Q: What are the two sequences?

A: The target is a contact-dependent growth inhibition immunity protein from Pseudomonadota: MPSSKAELSQFFGAYFHQDWVDEHSSWEQVAEHYAKDSGPLLTRLVASAVAKLSEAPISEKELSAQVQALGCYYWPGTDEGYRSWLRELAAHMLVLAANHSLQSLRP

The starting binder is a nanobody, numbered sequentially along its chain: QVQLVESGGGLVRTGGSLRLSCAASGSDVSILFAKWYRQAPGLQREWIATINSYGYTYYASSVEGRFTGSRENEETVYLYLNNLEPEDTAVYYCEVMFRGRRRPYWGQGTQVTVSS

Co-folded model of the target and the binder:
Amino acid sequence: MPSSKAELSQFFGAYFHQDWVDEHSSWEQVAEHYAKDSGPLLTRLVASAVAKLSEAPISEKELSAQVQALGCYYWPGTDEGYRSWLRELAAHMLVLAANHSLQSLRP
Amino acid sequence: QVQLVESGGGLVRTGGSLRLSCAASGSDVSILFAKWYRQAPGLQREWIATINSYGYTYYASSVEGRFTGSRENEETVYLYLNNLEPEDTAVYYCEVMFRGRRRPYWGQGTQVTVSS
Repeated sequence: MPSSKAELSQFFGAYFHQDWVDEHSSWEQVAEHYAKDSGPLLTRLVASAVAKLSEAPISEKELSAQVQALGCYYWPGTDEGYRSWLRELAAHMLVLAANHSLQSLRP
Repeated sequence: QVQLVESGGGLVRTGGSLRLSCAASGSDVSILFAKWYRQAPGLQREWIATINSYGYTYYASSVEGRFTGSRENEETVYLYLNNLEPEDTAVYYCEVMFRGRRRPYWGQGTQVTVSS
């Protein structure tokens, strides 16, 4: 868990920082940018950490507090939407990692 | 249209206490989370406290146990400064992320001065 927390803090703090909306119009575009910057291996590792966080046996209140503390400025439209959003984020990042791996296999 | 005003700073002696306030005004303001920072002359701005959407709080080690953040309502948060030391002298700022807004807002700052 310590390395997962550090990786999540770097991810959310650097990519969902206070000015992320200057660069991207959606959280999906942020994830796509991360995948391009980091490549498929790191994207898969972070996606796994996000998925694990989304399934943590804690309340929505505790989850939102942790995500905000990790430096995330994205708000999923409701205070109770963080778990659902994290699941979507992890799934999207896994698709992105798979697509980059498939593209790198092309001749 | 949205404005943040910090208040409650002032001059206090070592060991004294103050309550800082960060109050939002404007159409449809609702605080998602608030962060408190301070900046002493010649130093970088330092994060010191966070108050989240549900009132959970967490602190930098330099102030933990002495400072307490709280949420008054959807428009106002406080920072209680206890057992103040001269090293706490700084301008204190709040940064607020609002529900439904794209980016956070900053207040103008309030000066805290702790004398020996």

Q: Where does the binder sit?

A: It covers helical target residues, including Val21, Asp22 and much of Glu60 to Ala69, and loop residues such as Gln18, Asp19, Tyr73, Trp75, Asp79 and Glu80. Every structure and binding outcome here is predicted, with no measurements behind it. Each round makes substitutions in the incumbent, the best binder so far, and is judged against it.

Q: The first round is L32F+G100A. Leu32 in CDR1 rests against target Trp75, which Gly100 in CDR3 only grazes. Does this improve or worsen predicted binding?

A: It worsens it greatly, leaving no reliable pose. Both substitutions add bulk near Trp75, so crowding is plausible, but this round cannot separate them.

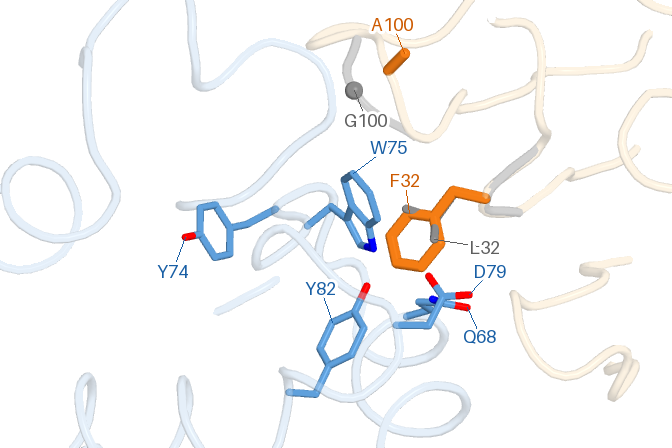
L32F+G100A overlaid on the incumbent's pose near target Trp75, with old side chains gray, new ones orange and target residues blue. These views use one predicted model apiece and draw its polar contacts as dashes; the discussion ignores those that don't recur across predictions.

Q: Ser53 in CDR2 lightly brushes target Ser64, Gln68 and Asp79. Should S53T be avoided?

A: Not necessarily; the prediction is neutral, so Ser53 stays. Thr53 hydrogen-bonds to target Gln68 and leans on Asp79. Threonine keeps the hydroxyl and adds a methyl that apparently fits, without a clear benefit.

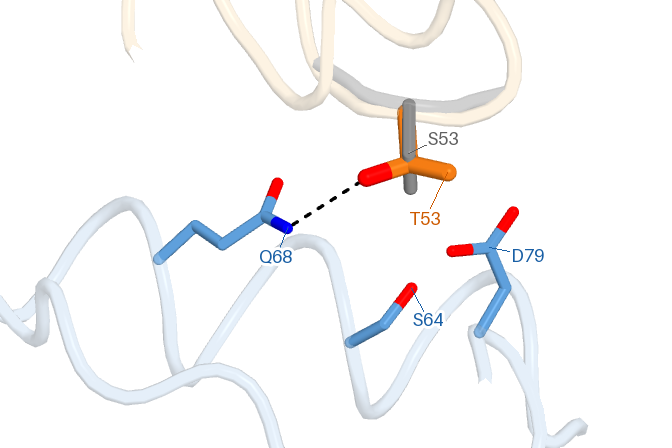
S53T beside target Ser64, Gln68 and Asp79.

Q: Leu32 touches target Trp75, while Tyr54 in CDR2 lies against target Lys61 and Asp79 and hydrogen-bonds to Glu80. Would L32Q+Y54T disrupt the modelled binding?

A: Yes, severely: no dependable complex emerges. Glutamine puts a polar amide beside the target's tryptophan, and threonine lacks tyrosine's reach. Either could be responsible.

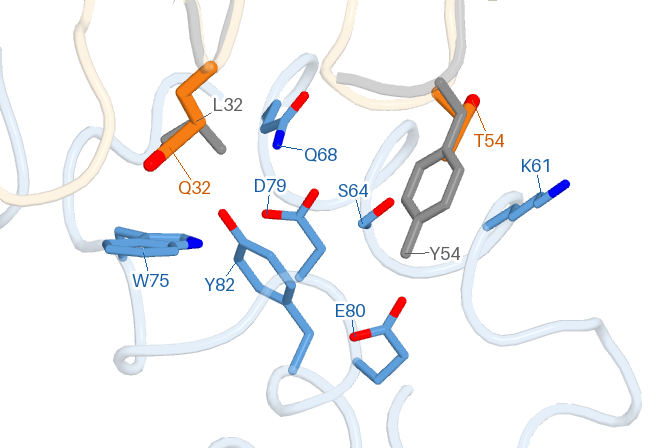
L32Q+Y54T overlaid on the incumbent's pose near target Lys61, Trp75, Asp79 and Glu80.

Q: Next is Y54S+Y58W. Tyr54 meets target Lys61, Asp79 and Glu80. Tyr58, also in CDR2, rests on target Ala69 and hydrogen-bonds to the backbone of Ala65 and Ala69. Would this strengthen the predicted grip?

A: No, it is expected to weaken sharply, with no settled pose. Losing the ring at 54 may matter, though tryptophan could also be too large at 58.

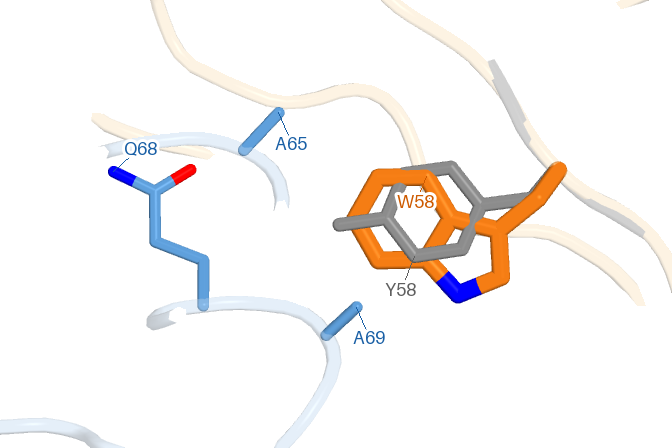
Y58W overlaid on the incumbent's pose beside target Ala65, Gln68 and Ala69.

Q: Ser53 is barely engaged, while Arg102 in CDR3 contacts target Val21 and hydrogen-bonds to its backbone. Would S53H+R102L be predicted to bind more weakly or more strongly?

A: Much more weakly, most likely, and its placement is uncertain. Histidine may crowd position 53, and leucine cannot supply arginine's side-chain hydrogen bond.

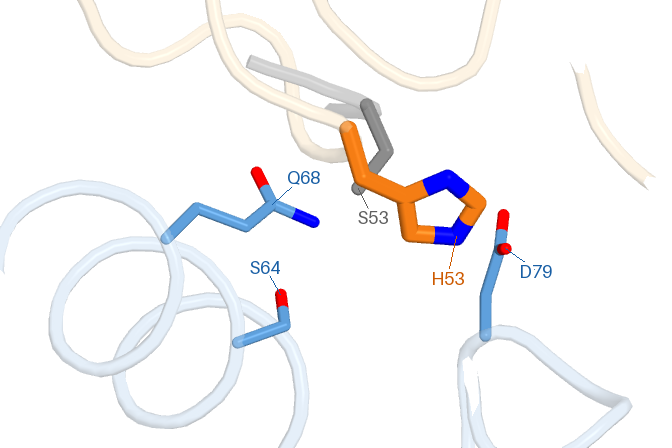
S53H overlaid on the incumbent's pose near target Ser64, Gln68 and Asp79.

Q: Asn52 in CDR2 touches target Ala65, and Tyr58 hydrogen-bonds to that same helix. Does N52F+Y58L improve or worsen predicted binding?

A: It improves it in the model, and this becomes the incumbent. Phe52 spreads over target Ala65, Gln68 and Ala69, Leu58 has no lasting contact, and binder Ser53 gains a hydrogen bond to target Ser64. CDR2 may settle better against the helix, though neither substitution can take the credit alone. Tyr58's hydrogen bonds appear dispensable.

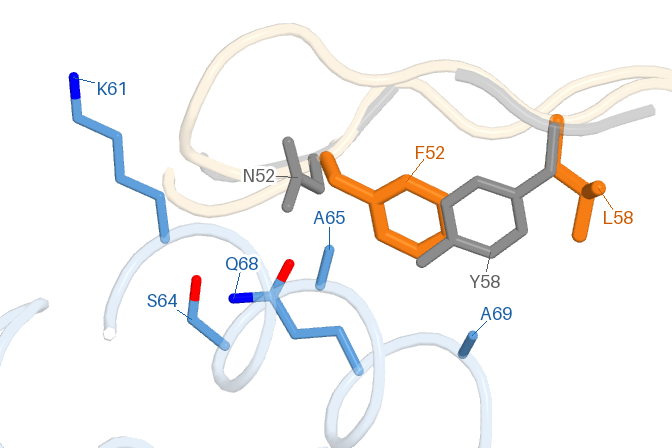
N52F+Y58L beside target Ser64, Ala65, Gln68 and Ala69.

Q: Phe52 covers target Ala65, Gln68 and Ala69, and Arg103 in CDR3 forms salt bridges with target Asp19 and Asp22. Should F52W+R103H be avoided?

A: Yes, predicted binding drops steeply and no trustworthy pose remains. Histidine, shorter and mostly uncharged, is a poor partner for those aspartates, and tryptophan may also overfill position 52.

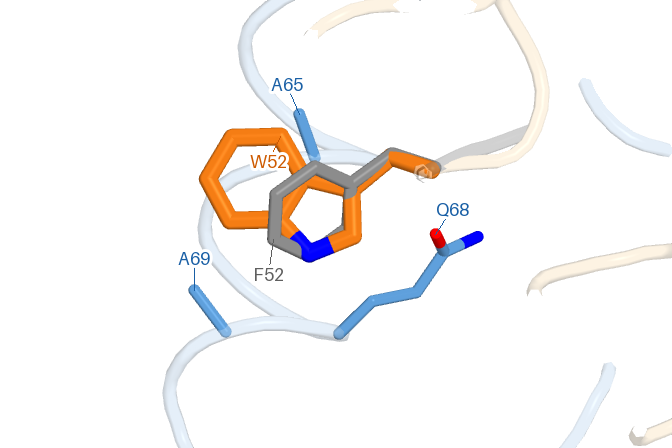
F52W near target Ala65, Gln68 and Ala69.

Q: Tyr56 in CDR2 leans on target Glu62. Glu95 in CDR3 lies against target Tyr73 and hydrogen-bonds to it. Would Y56N+E95V disrupt the modelled binding?

A: Yes, it is predicted to suffer badly. Asn56 only skims target Lys61 and Ala65, Val95 only skims target Gln18, and binder Ser53 loses its bond to target Ser64. The shorter side chains probably loosen two separate patches.

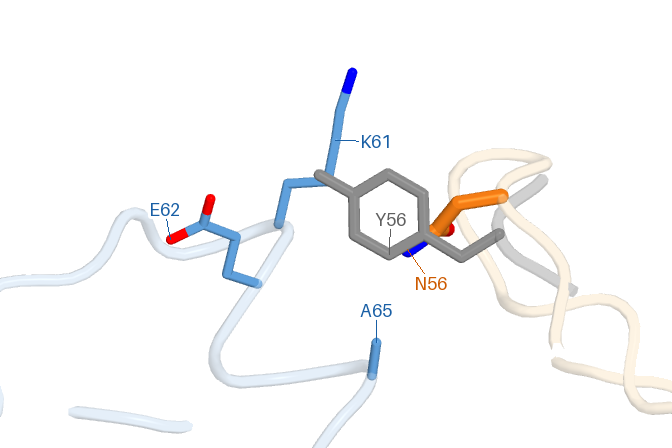
Y56N near target Lys61, Glu62 and Ala65.

Q: Ser53 now hydrogen-bonds to target Ser64 and Gln68, and Tyr56 still touches target Glu62. Would S53I+Y56L strengthen the predicted grip?

A: No, the computed grip is far weaker, with no convincing pose. Isoleucine removes a hydroxyl from polar surroundings and leucine removes an aromatic ring; either may be costly.

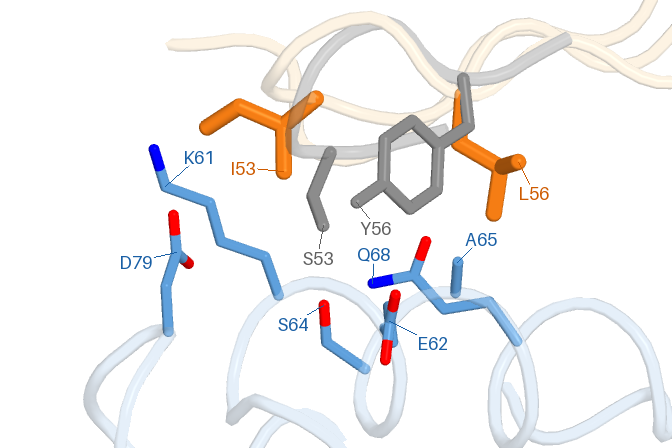
S53I+Y56L overlaid on the incumbent's pose near target Glu62, Ser64 and Gln68.

Q: Leu32 still rests on target Trp75. Would L32F alone be predicted to bind more weakly or more strongly?

A: Far more weakly, most likely, and the binder cannot be placed reliably. A rigid ring apparently fits beside Trp75 less well than branched leucine. That could also explain the first round without implicating G100A.

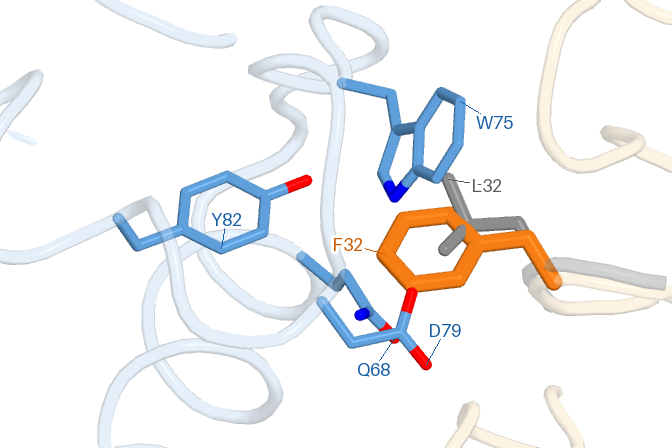
L32F near target Gln68, Trp75, Asp79 and Tyr82.

Q: Ser53 bonds to target Ser64 and Gln68, and Pro104 in CDR3 nestles against target Gln18 and Tyr73. Does S53M+P104D improve or worsen predicted binding?

A: It worsens it greatly, and no credible pose is predicted. Methionine is long and lacks the hydroxyl, while aspartate replaces a rigid ring with a negative charge near an acidic part of the target. Their effects cannot be separated.

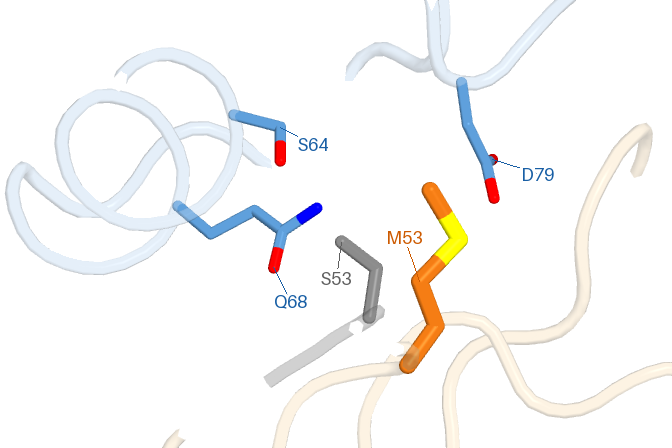
S53M overlaid on the incumbent's pose near target Ser64, Gln68 and Asp79.

Q: Phe52 lies across target Ala65, Gln68 and Ala69. Should F52G be avoided?

A: No, it boosts predicted binding and becomes the incumbent. Gly52 hardly reaches target Gln68, but binder Leu58 now rests on target Ala69. Removing the ring may let its neighbours approach the helix, so its own contacts seem unnecessary.

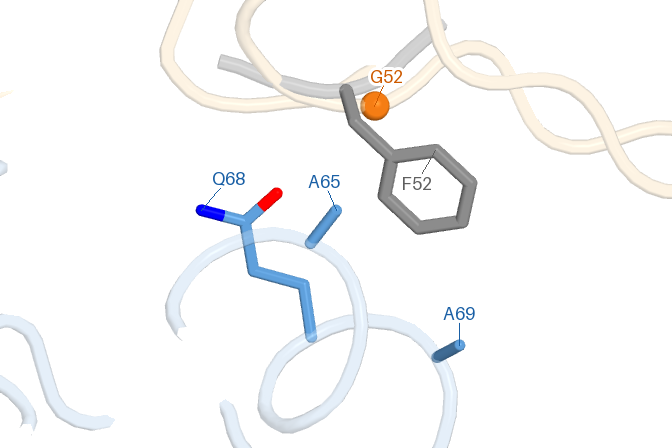
F52G beside target Ala65, Gln68 and Ala69.

Q: With Gly52 grazing target Gln68 and Leu58 on target Ala69, would G52F+L58D disrupt the modelled binding?

A: No, it looks undisturbed in the model, and the incumbent stays. Phe52 regains target Ala65, Gln68 and Ala69, while Asp58 makes no persistent contact. Positions 52 and 58 may be alternative ways to cover Ala69, although the contacts don't explain why Phe52 seems to fare better beside aspartate than beside leucine.

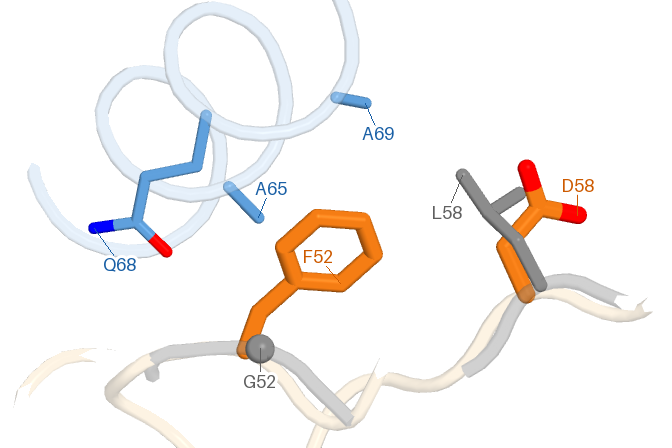
G52F+L58D near target Ala65, Gln68 and Ala69.

Q: Arg99 in CDR3 lies along target Trp75 and Asp79, forming a salt bridge with the latter. Would R99H strengthen the predicted grip?

A: No, it is expected to weaken drastically, leaving the pose unresolved. Histidine probably lacks the length and steady positive charge to serve both partners.

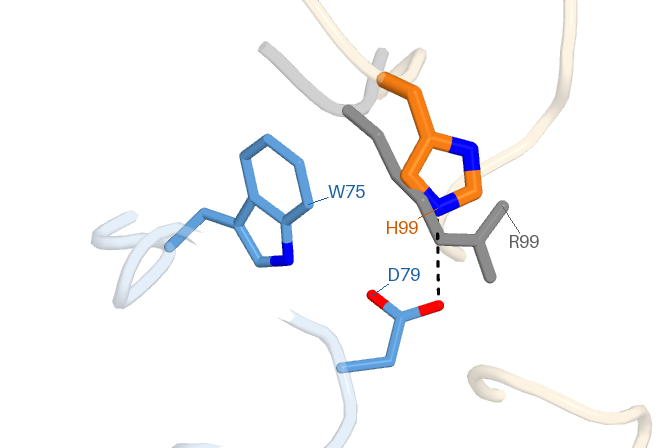
R99H beside target Trp75 and Asp79.

Q: Ser53 hydrogen-bonds to target Gln68, while Tyr54 touches target Lys61 and hydrogen-bonds to Glu80. Would S53T+Y54F be predicted to bind more weakly or more strongly?

A: More strongly, most likely, and it becomes the incumbent. Thr53 keeps the Gln68 bonds and adds contact with target Asp79. Phe54 lies against target Lys61, Asp79 and Glu80, suggesting that the ring matters more than the hydroxyl.

Elsewhere, binder Lys35 switches its hydrogen bond from target Tyr73 to the Gln68 backbone. Binder Thr50 takes over target Ala69 from Leu58, Tyr56 gains target Lys61, and Arg103 leaves target Val21. S53T was neutral in an earlier background, so the gain may come from Y54F or from the pairing.

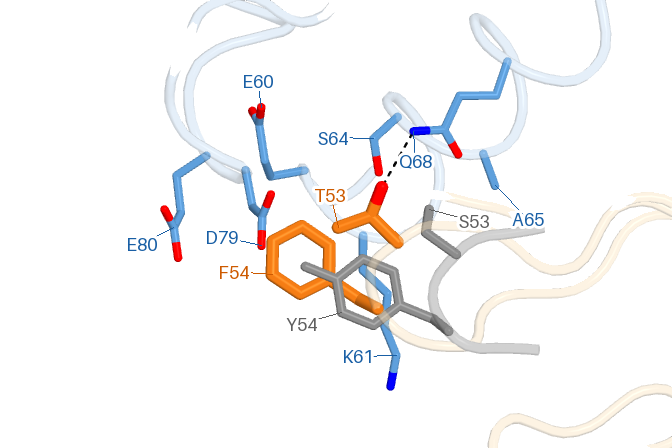
S53T+Y54F among target Lys61, Gln68, Asp79 and Glu80.

Q: Lys35 in CDR1 hydrogen-bonds to the backbone of target Gln68. Does K35R improve or worsen predicted binding?

A: It worsens it greatly in the model. Arg35 keeps that bond and also touches and hydrogen-bonds to target Tyr73, so the contacts don't explain the loss.

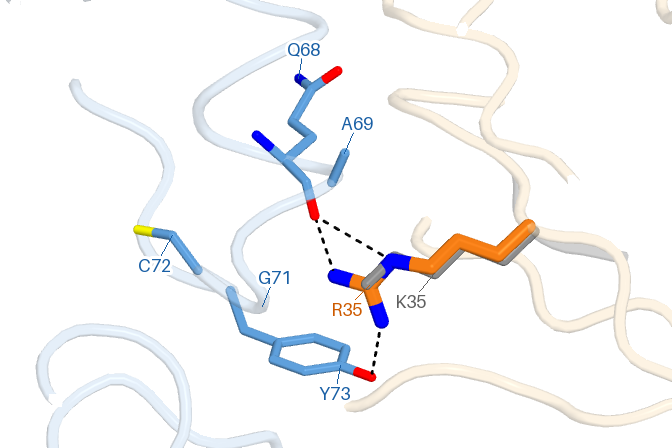
K35R near target Gln68, Ala69 and Tyr73.

Q: Leu58 now rests on target Ala65 and Gln66, and Glu95 still touches and hydrogen-bonds to target Tyr73. Should L58F+E95T be avoided?

A: Yes, predicted binding falls sharply. Phe58 keeps leucine's partners and adds target Ala69, but Thr95 has no stable contact. Losing the link to Tyr73 is the likelier cause, echoing the variant with E95V, though neither round isolates position 95.

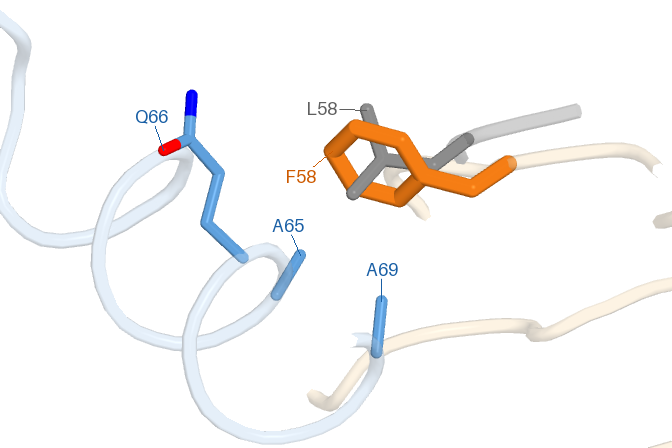
L58F beside target Ala65, Gln66 and Ala69.

Q: Which design comes out best overall?

A: The one carrying N52G+S53T+Y54F+Y58L, all in CDR2. It has a confidently modelled interface and is predicted to bind far better than the start: QVQLVESGGGLVRTGGSLRLSCAASGSDVSILFAKWYRQAPGLQREWIATIGTFGYTLYASSVEGRFTGSRENEETVYLYLNNLEPEDTAVYYCEVMFRGRRRPYWGQGTQVTVSS

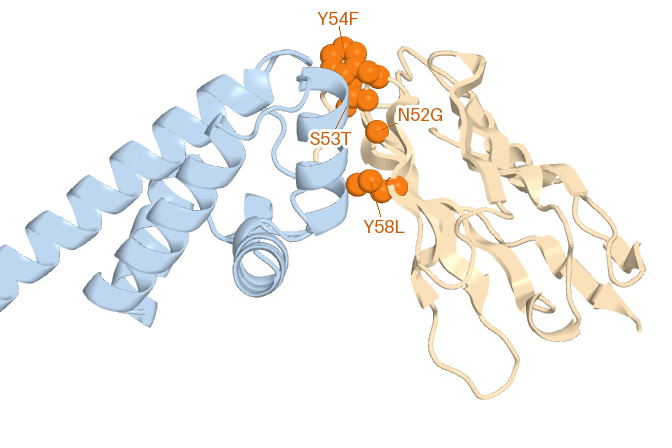
The final complex, with the target pale blue, the binder pale orange and side chains that differ from the start as orange spheres.

Q: What does this target want from a binder?

A: Around target Trp75 and Asp79, the predictions favor binder Leu32 and the long, positive Arg99. Target Tyr73 is held by binder Phe33, Glu95, Met97 and Pro104, with glutamate providing the hydrogen bond. Binder Arg102 and Arg103 complement the target's acidic patch at Asp19 and Asp22.

Along the target helix, the predictions favor a small hydroxyl-bearing residue at binder position 53 for target Gln68, and aromatic rings at 54 and 56 near target Lys61. Positions 52 and 58 are more adaptable, with glycine and leucine serving well together.

The clearest things to avoid are L32F, R99H and K35R, each predicted to be very costly alone. Enlarging residue 53 beyond threonine, removing the rings at 54 or 56, and replacing Glu95, Arg102, Arg103 or Pro104 also look unfavorable, though that evidence comes only from paired substitutions.